Client: The target is a MoaD/ThiS family protein from Heimdallarchaeum.

Target sequence: MRVIFRLFGQLRSTLGNKAEVEIELEDKEITVLEAIEFLTKTYPELDGLLFTNKKLHSFYNIMINSKTIHHEELSTYLVTEDKTEISILPFVAGG

Starting minibinder sequence: SLSVWEKAEIFDKKHQKEYREFMKALRKLLAGISSPEEAEEMFERYMERFAKILRRAFQKFMKEN

Consultant: However plausible, the structures and binding effects discussed here are computed predictions, not measurements.

Client: The first mutant has Phe50Gly, in the binder's second helix. Is it predicted to bind less well than its parent, the starting design?

Consultant: Yes, less well. Neither design can be placed on the target with confidence, so contacts offer no explanation. Glycine removes a large nonpolar side chain and favors helices poorly, which may destabilize the binder itself.

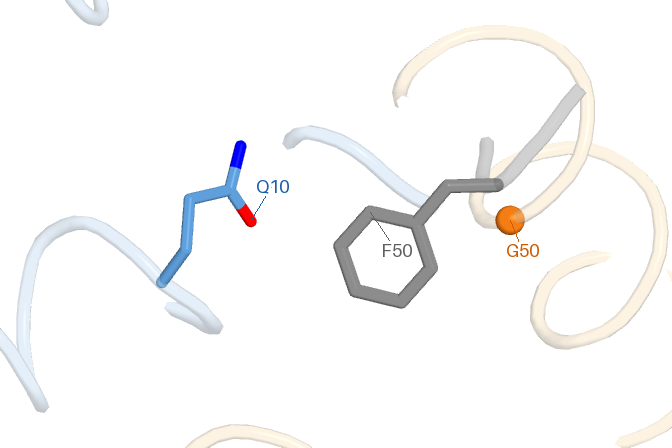
Phe50Gly near target Gln10, with the old side chain in gray, the new residue in orange and the target in blue. The close-ups each come from a single predicted structure, whose polar contacts are dashed; the text follows the consensus of the predictions, so the two can differ.

Client: Would Trp5Tyr, in the binder's first helix, be expected to weaken binding?

Consultant: No, comparable binding is expected. Exchanging one aromatic side chain for a smaller, more polar one leaves the binding mode unresolved, and the parent stays.

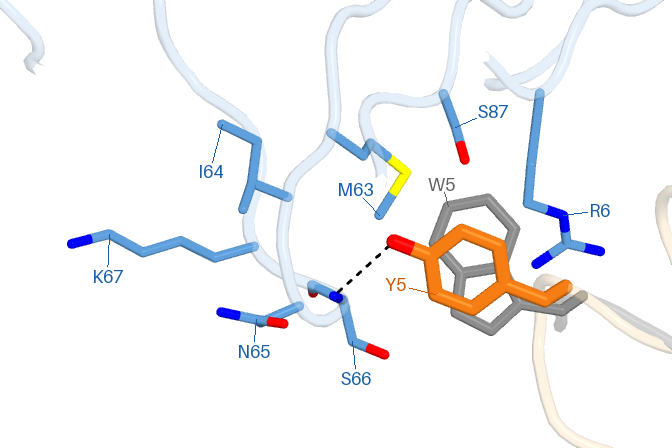
Trp5Tyr with target residues including Arg6, Met63, Ser66 and Ser87.

Client: Does Met47Glu, in the second helix, improve predicted binding?

Consultant: No, it is a regression. Putting a negative charge in place of a flexible nonpolar chain may remove useful hydrophobic surface, though neither design has a dependable pose to show it.

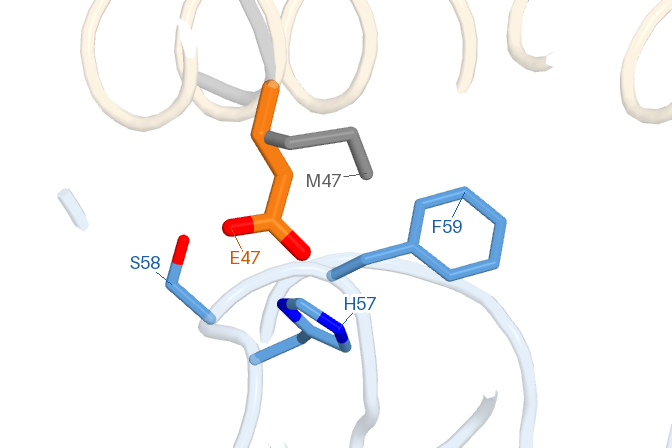
Met47Glu near target His57, Ser58 and Phe59, with the parent laid onto the mutant's pose.

Client: Does the Phe50Leu mutant bind less well in the predictions?

Consultant: No, about as well, and its placement remains uncertain. Leucine keeps much of the nonpolar bulk and suits a helix, which may be why it is tolerated where glycine is not.

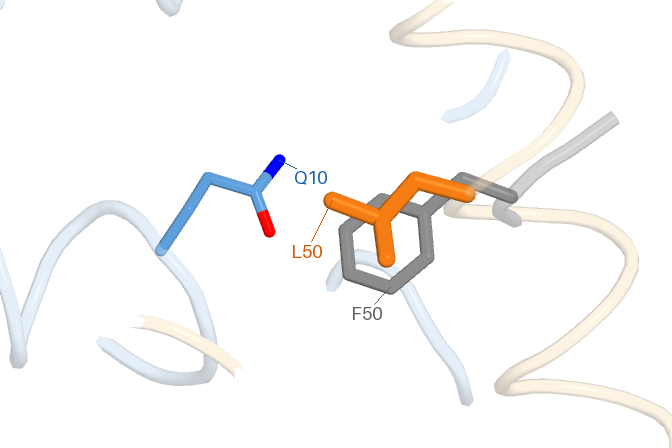
Phe50Leu with target Gln10.

Client: Would one expect Phe50Met to weaken binding?

Consultant: No, similar binding is expected, again without a settled pose. The three replacements together suggest that binder position 50 benefits from a sizeable hydrophobic side chain, which need not be aromatic. None displaces the parent.

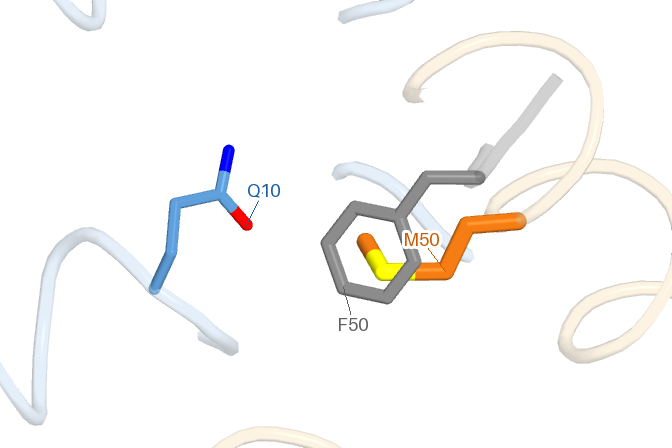
Phe50Met with target Gln10.

Client: Do Glu40Tyr and Ala51Ile together, both in the second helix, represent an improvement?

Consultant: No; predicted binding is neither better nor worse. The pair removes a charge and adds hydrophobic bulk, but no well-defined interface emerges, and neither edit is kept.

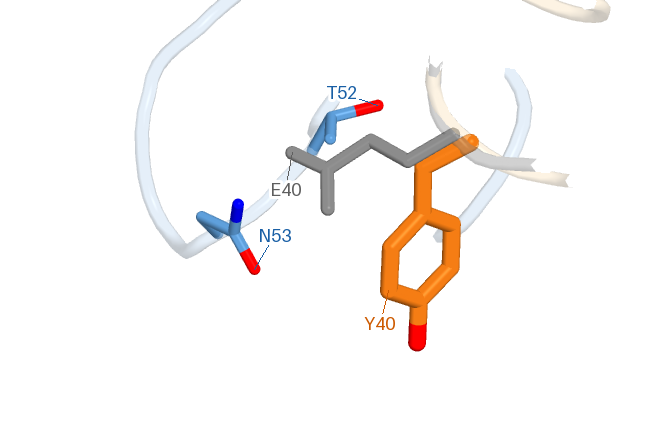
Glu40Tyr with target Thr52 and Asn53.

Client: Take Tyr19Phe in the first helix with Glu48Asp in the second. Is that mutant modelled to bind less well?

Consultant: Yes, less well. One edit removes a hydroxyl and the other shortens an acidic side chain. There are no trustworthy contacts to compare, and the loss cannot be assigned to either edit alone.

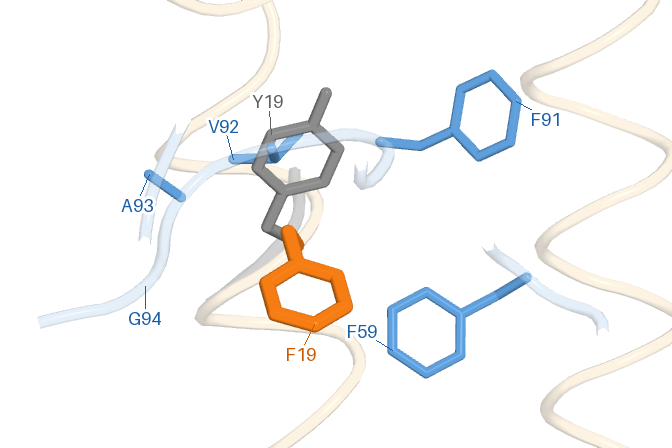
Tyr19Phe near target Phe59, Phe91, Val92 and Ala93, with the parent laid onto the mutant's pose.

Client: Would the mutant with Glu44Lys, in the second helix, be expected to bind less well?

Consultant: No, comparable binding is predicted, and the parent stays. The charge is reversed, but with both designs so uncertainly placed, this says little about which charge the target prefers.

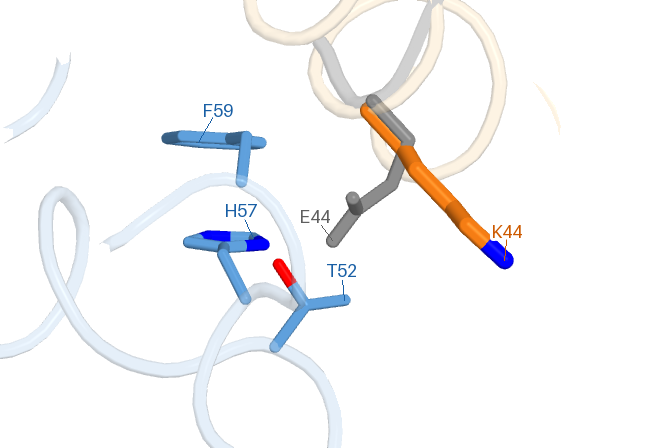
Glu44Lys with target Thr52, His57 and Phe59.

Client: Is Asp12Glu, in the first helix, an improvement?

Consultant: No, a predicted regression. Glutamate carries the same charge one methylene farther out, so reach may matter here, although no reliable structure confirms that.

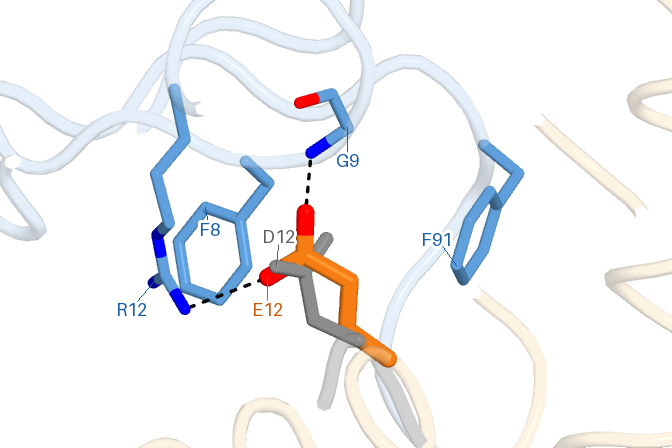
Asp12Glu with target Phe8, Gly9, Arg12 and Phe91.

Client: And is the Asp12Tyr mutant predicted to bind less well than the parent?

Consultant: Yes, less well, with the pose still unresolved. Since both a longer acid and a neutral aromatic fall short, binder position 12 may favor aspartate's small size, perhaps along with its charge.

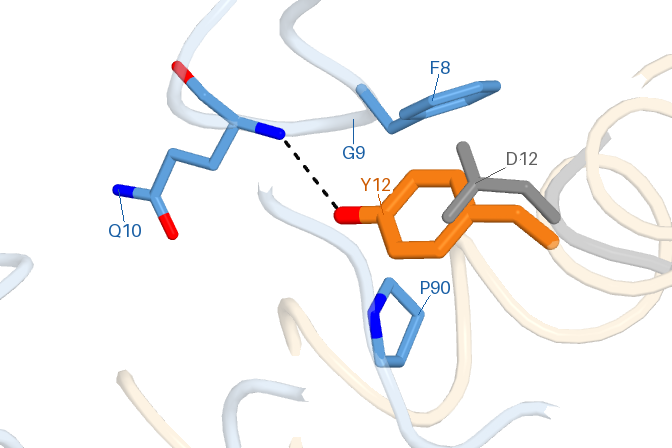
Asp12Tyr near target Phe8, Gly9, Gln10 and Pro90, with the parent laid onto the mutant's pose.

Client: Does Phe58Pro, late in the second helix, improve computed binding?

Consultant: No, it is a step back, so the starting design remains the parent. Neither model gives dependable contacts. Proline lacks the backbone NH needed for helical hydrogen bonding, and a large aromatic group is lost too; either could be responsible.

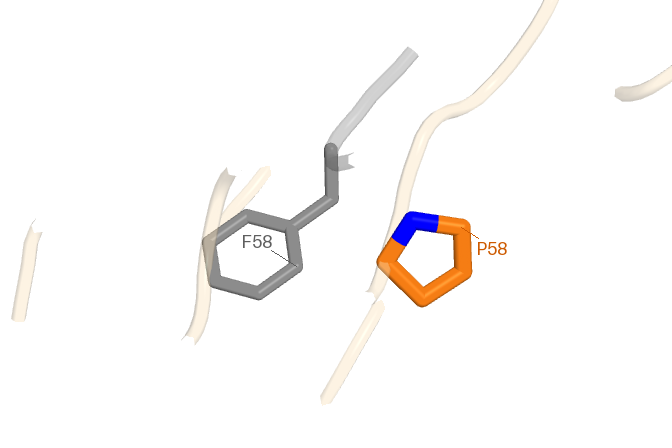
Phe58Pro, with the parent laid onto the mutant's pose and no target residue close enough to draw.

Client: Is the Trp5Met mutant modelled to bind less well than the parent?

Consultant: No, it is predicted to bind far better, and it becomes the parent. Where the tryptophan design has no clear placement, this one docks confidently, with binder Met5 against target Phe8, in a loop, and Met63, on a strand. Tyrosine brings no such gain, which suggests that a slim, flexible hydrophobic chain fits this patch better than a rigid ring.

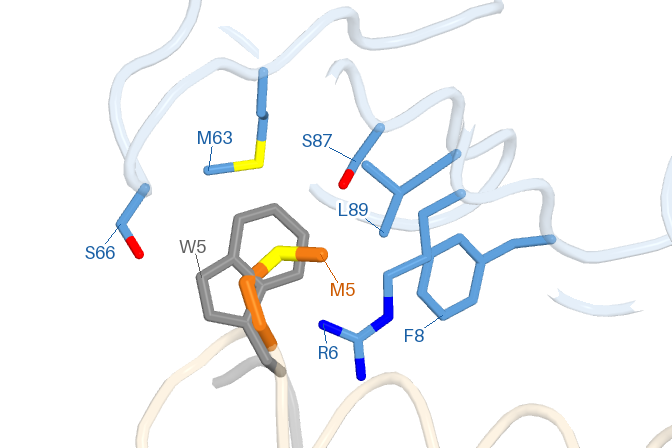
Trp5Met with target residues including Phe8, Met63, Ser66 and Leu89.

Client: On that parent, would His15Met, in the first helix, be expected to weaken binding?

Consultant: Yes, far weaker binding is predicted. Binder His15 has no consistent contact with the target, yet the mutant loses its defined pose. The contacts do not explain this; the histidine might support the binder's own structure.

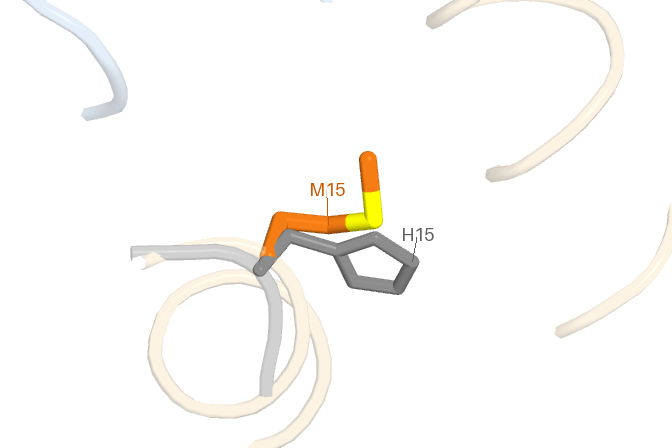
His15Met, with the mutant laid onto the parent's pose and no target residue close enough to draw.

Client: Does Ala8Ile in the first helix, together with Arg55Ser in the second, represent an improvement?

Consultant: Yes, a predicted improvement, and both edits carry forward. Binder Ala8 touches target Phe8 and Phe91, whereas Ile8 meets target Phe8, Leu89 and Ala93. Binder Arg55 lies against target Phe91, whereas Ser55 hydrogen-bonds to the backbone of target Val92.

Elsewhere, binder Phe58 gains contact with target Ala93. Binder Glu9 and Asp12 stop packing against target Arg6 and Phe91, respectively, and binder Glu44 loses its hydrogen bond to target Thr52. Isoleucine may fill the nonpolar patch more fully while the small serine makes room for the target's C-terminal tail, but neither edit can be credited separately.

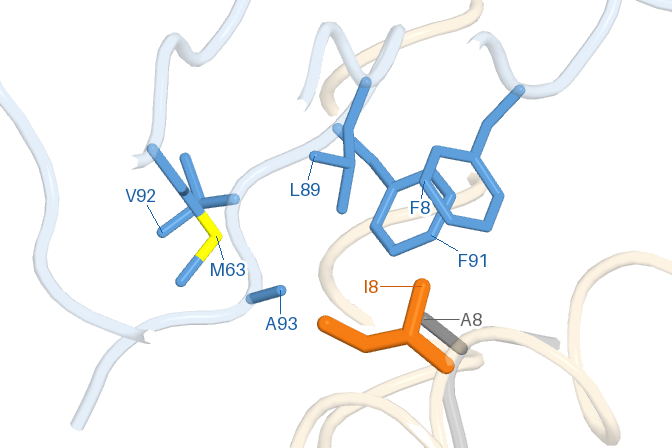
Ala8Ile with target residues including Phe8, Leu89, Phe91 and Ala93.

Client: With Met23Ser in the first helix and Ala51Pro in the second, is the mutant computed to bind less well?

Consultant: Yes, far less well in the predictions. In the parent, binder Met23 rests on target Gln10, and binder Ala51 only grazes target Phe59, Pro90 and Phe91. The mutant no longer docks convincingly. Serine may be too short to preserve the packing, proline may distort the helix, or both.

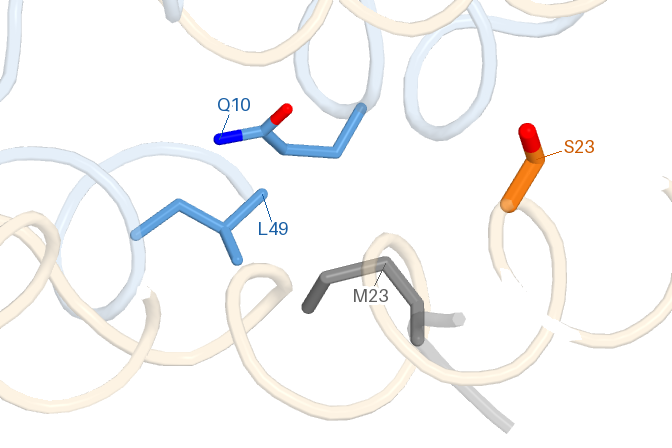
Met23Ser near target Gln10 and Leu49, with the mutant laid onto the parent's pose.

Client: Would Tyr19Ala combined with Glu40Leu be expected to weaken binding?

Consultant: Yes, much weaker binding is predicted. Binder Tyr19 covers target Gly9 and binder Glu40 leans on target Thr52, while the mutant has no reliable placement. A broad ring can lie close against the backbone at a glycine, and alanine would leave that space empty. That is a plausible cause, but the leucine may contribute too.

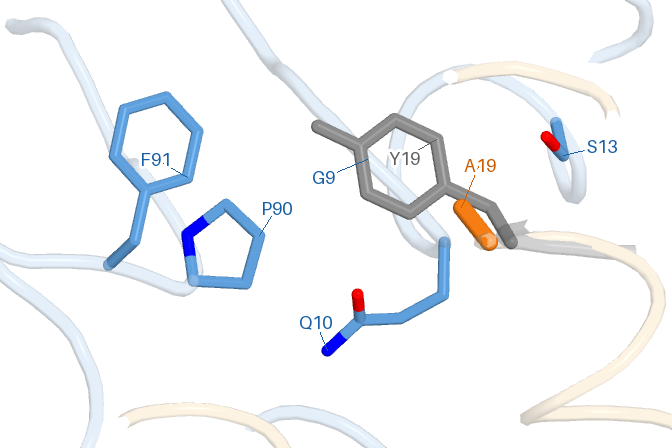
Tyr19Ala near target Gly9, Gln10 and Pro90, with the mutant laid onto the parent's pose.

Client: Would the mutant with Gln16Met, in the first helix, be expected to bind less well?

Consultant: No; it is expected to bind better, and it becomes the parent. Binder Gln16 hydrogen-bonds to target Ser13, whereas Met16 packs against both Arg12 and Ser13 in a target helix. A surface hydrogen bond competes with water and often contributes little, so covering this patch, perhaps including the arginine's hydrocarbon stem, may be worth more.

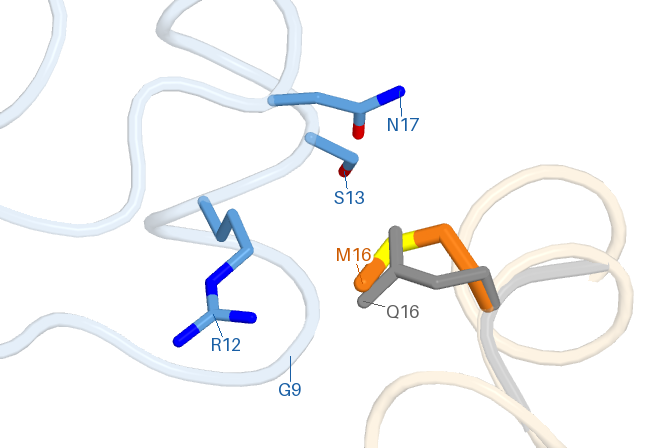
Gln16Met with target Gly9, Arg12, Ser13 and Asn17.

Client: Does Met16Ile together with Ala51Ile improve on that?

Consultant: No, it is a large predicted regression. The parent has Met16 against target Arg12 and Ser13, and its Ala51 brushes target Phe59, Pro90 and Phe91; the mutant's pose is uncertain. Branched isoleucine may lack methionine's reach at binder position 16, or crowd the target at position 51. The earlier mutant containing Ala51Ile cannot settle which, because its parent has no defined pose to lose.

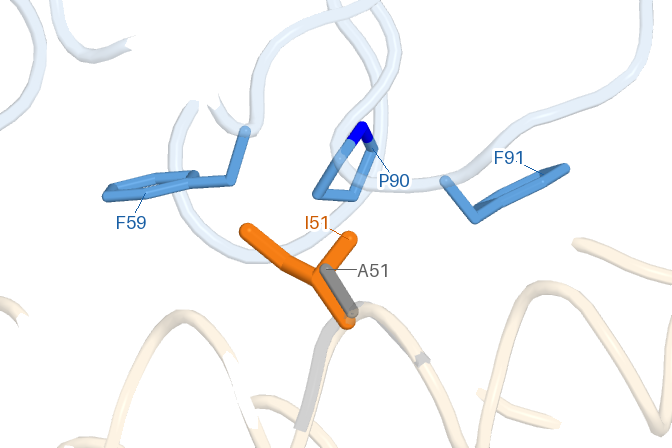
Ala51Ile near target Phe59, Pro90 and Phe91, with the mutant laid onto the parent's pose.

Client: Met5Trp restores the starting residue at that position. Is this mutant predicted to bind less well than the parent?

Consultant: Yes, it is modelled to bind less well, so methionine stays. In this parent, Met5 contacts target Phe8 and Ser66. Tryptophan keeps both, adds target Met63 and Ser87, and hydrogen-bonds to target Ser66, but binder Ile8 loses its contact with target Ala93. The bulky ring may gain local contacts at the expense of how the rest of the helix sits.

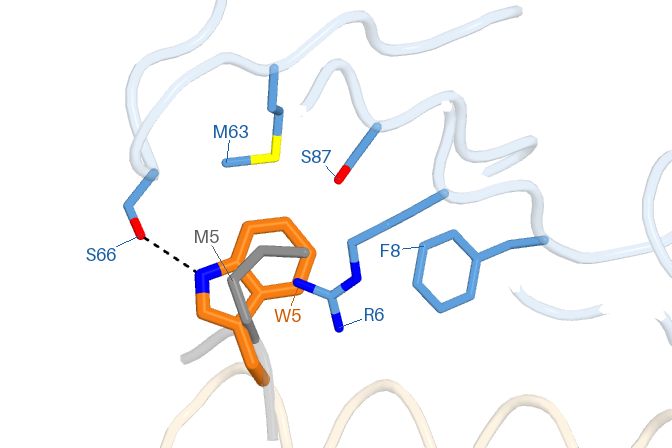
Met5Trp with target Arg6, Phe8, Met63, Ser66 and Ser87.

Client: Which design comes out best overall?

Consultant: The one carrying Trp5Met, Ala8Ile, Gln16Met and Arg55Ser. It is predicted to bind far better than the starting design, with a confidently modelled interface.

Its sequence is: SLSVMEKIEIFDKKHMKEYREFMKALRKLLAGISSPEEAEEMFERYMERFAKILSRAFQKFMKEN

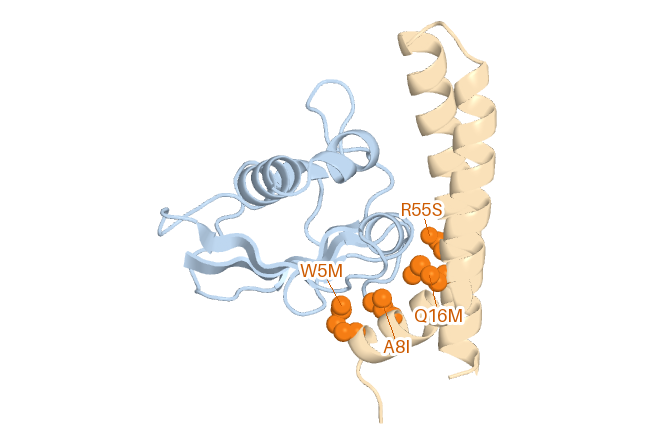
The whole final complex, with the target in pale blue, the binder in pale orange and the side chains that differ from the start as orange spheres.

Client: So what does this target want from a binder?

Consultant: The predictions favor well-fitted hydrophobic side chains along both helices, supported by a few polar contacts. On the binder's first helix, that means flexible Met5 and aliphatic Ile8 around target Phe8, and Met16 against target Arg12 and Ser13. Binder Tyr19 supplies a ring against target Gly9 and Pro90, and binder Met23 reaches target Gln10. Acids suit binder positions 9 and 12: Glu9 forms salt bridges with target Arg6 and Arg12, while the short Asp12 pairs with target Arg12 and hydrogen-bonds to the backbone of target Gly9.

At the target's tail, Phe91 is met by the binder's nonpolar Phe11, Leu54 and Phe58, and binder Ser55 bonds to the backbone of target Val92. The benefit of that serine is seen only together with Ile8. Earlier in the second helix, binder Phe43 and Glu44 engage target His57, and binder Met47 and Glu48 lie against target Phe59. Several of these roles rest on the modelled structure alone.

The predictions disfavor an aromatic in place of the binder's Met5, larger replacements for Asp12, an acid at position 47, and glycine or proline in the second helix. Paired edits also urge caution about shrinking Tyr19 or Met23, or putting isoleucine at positions 16 and 51. Even without steady target contacts, binder His15 and a bulky hydrophobic residue at position 50 appear worth keeping.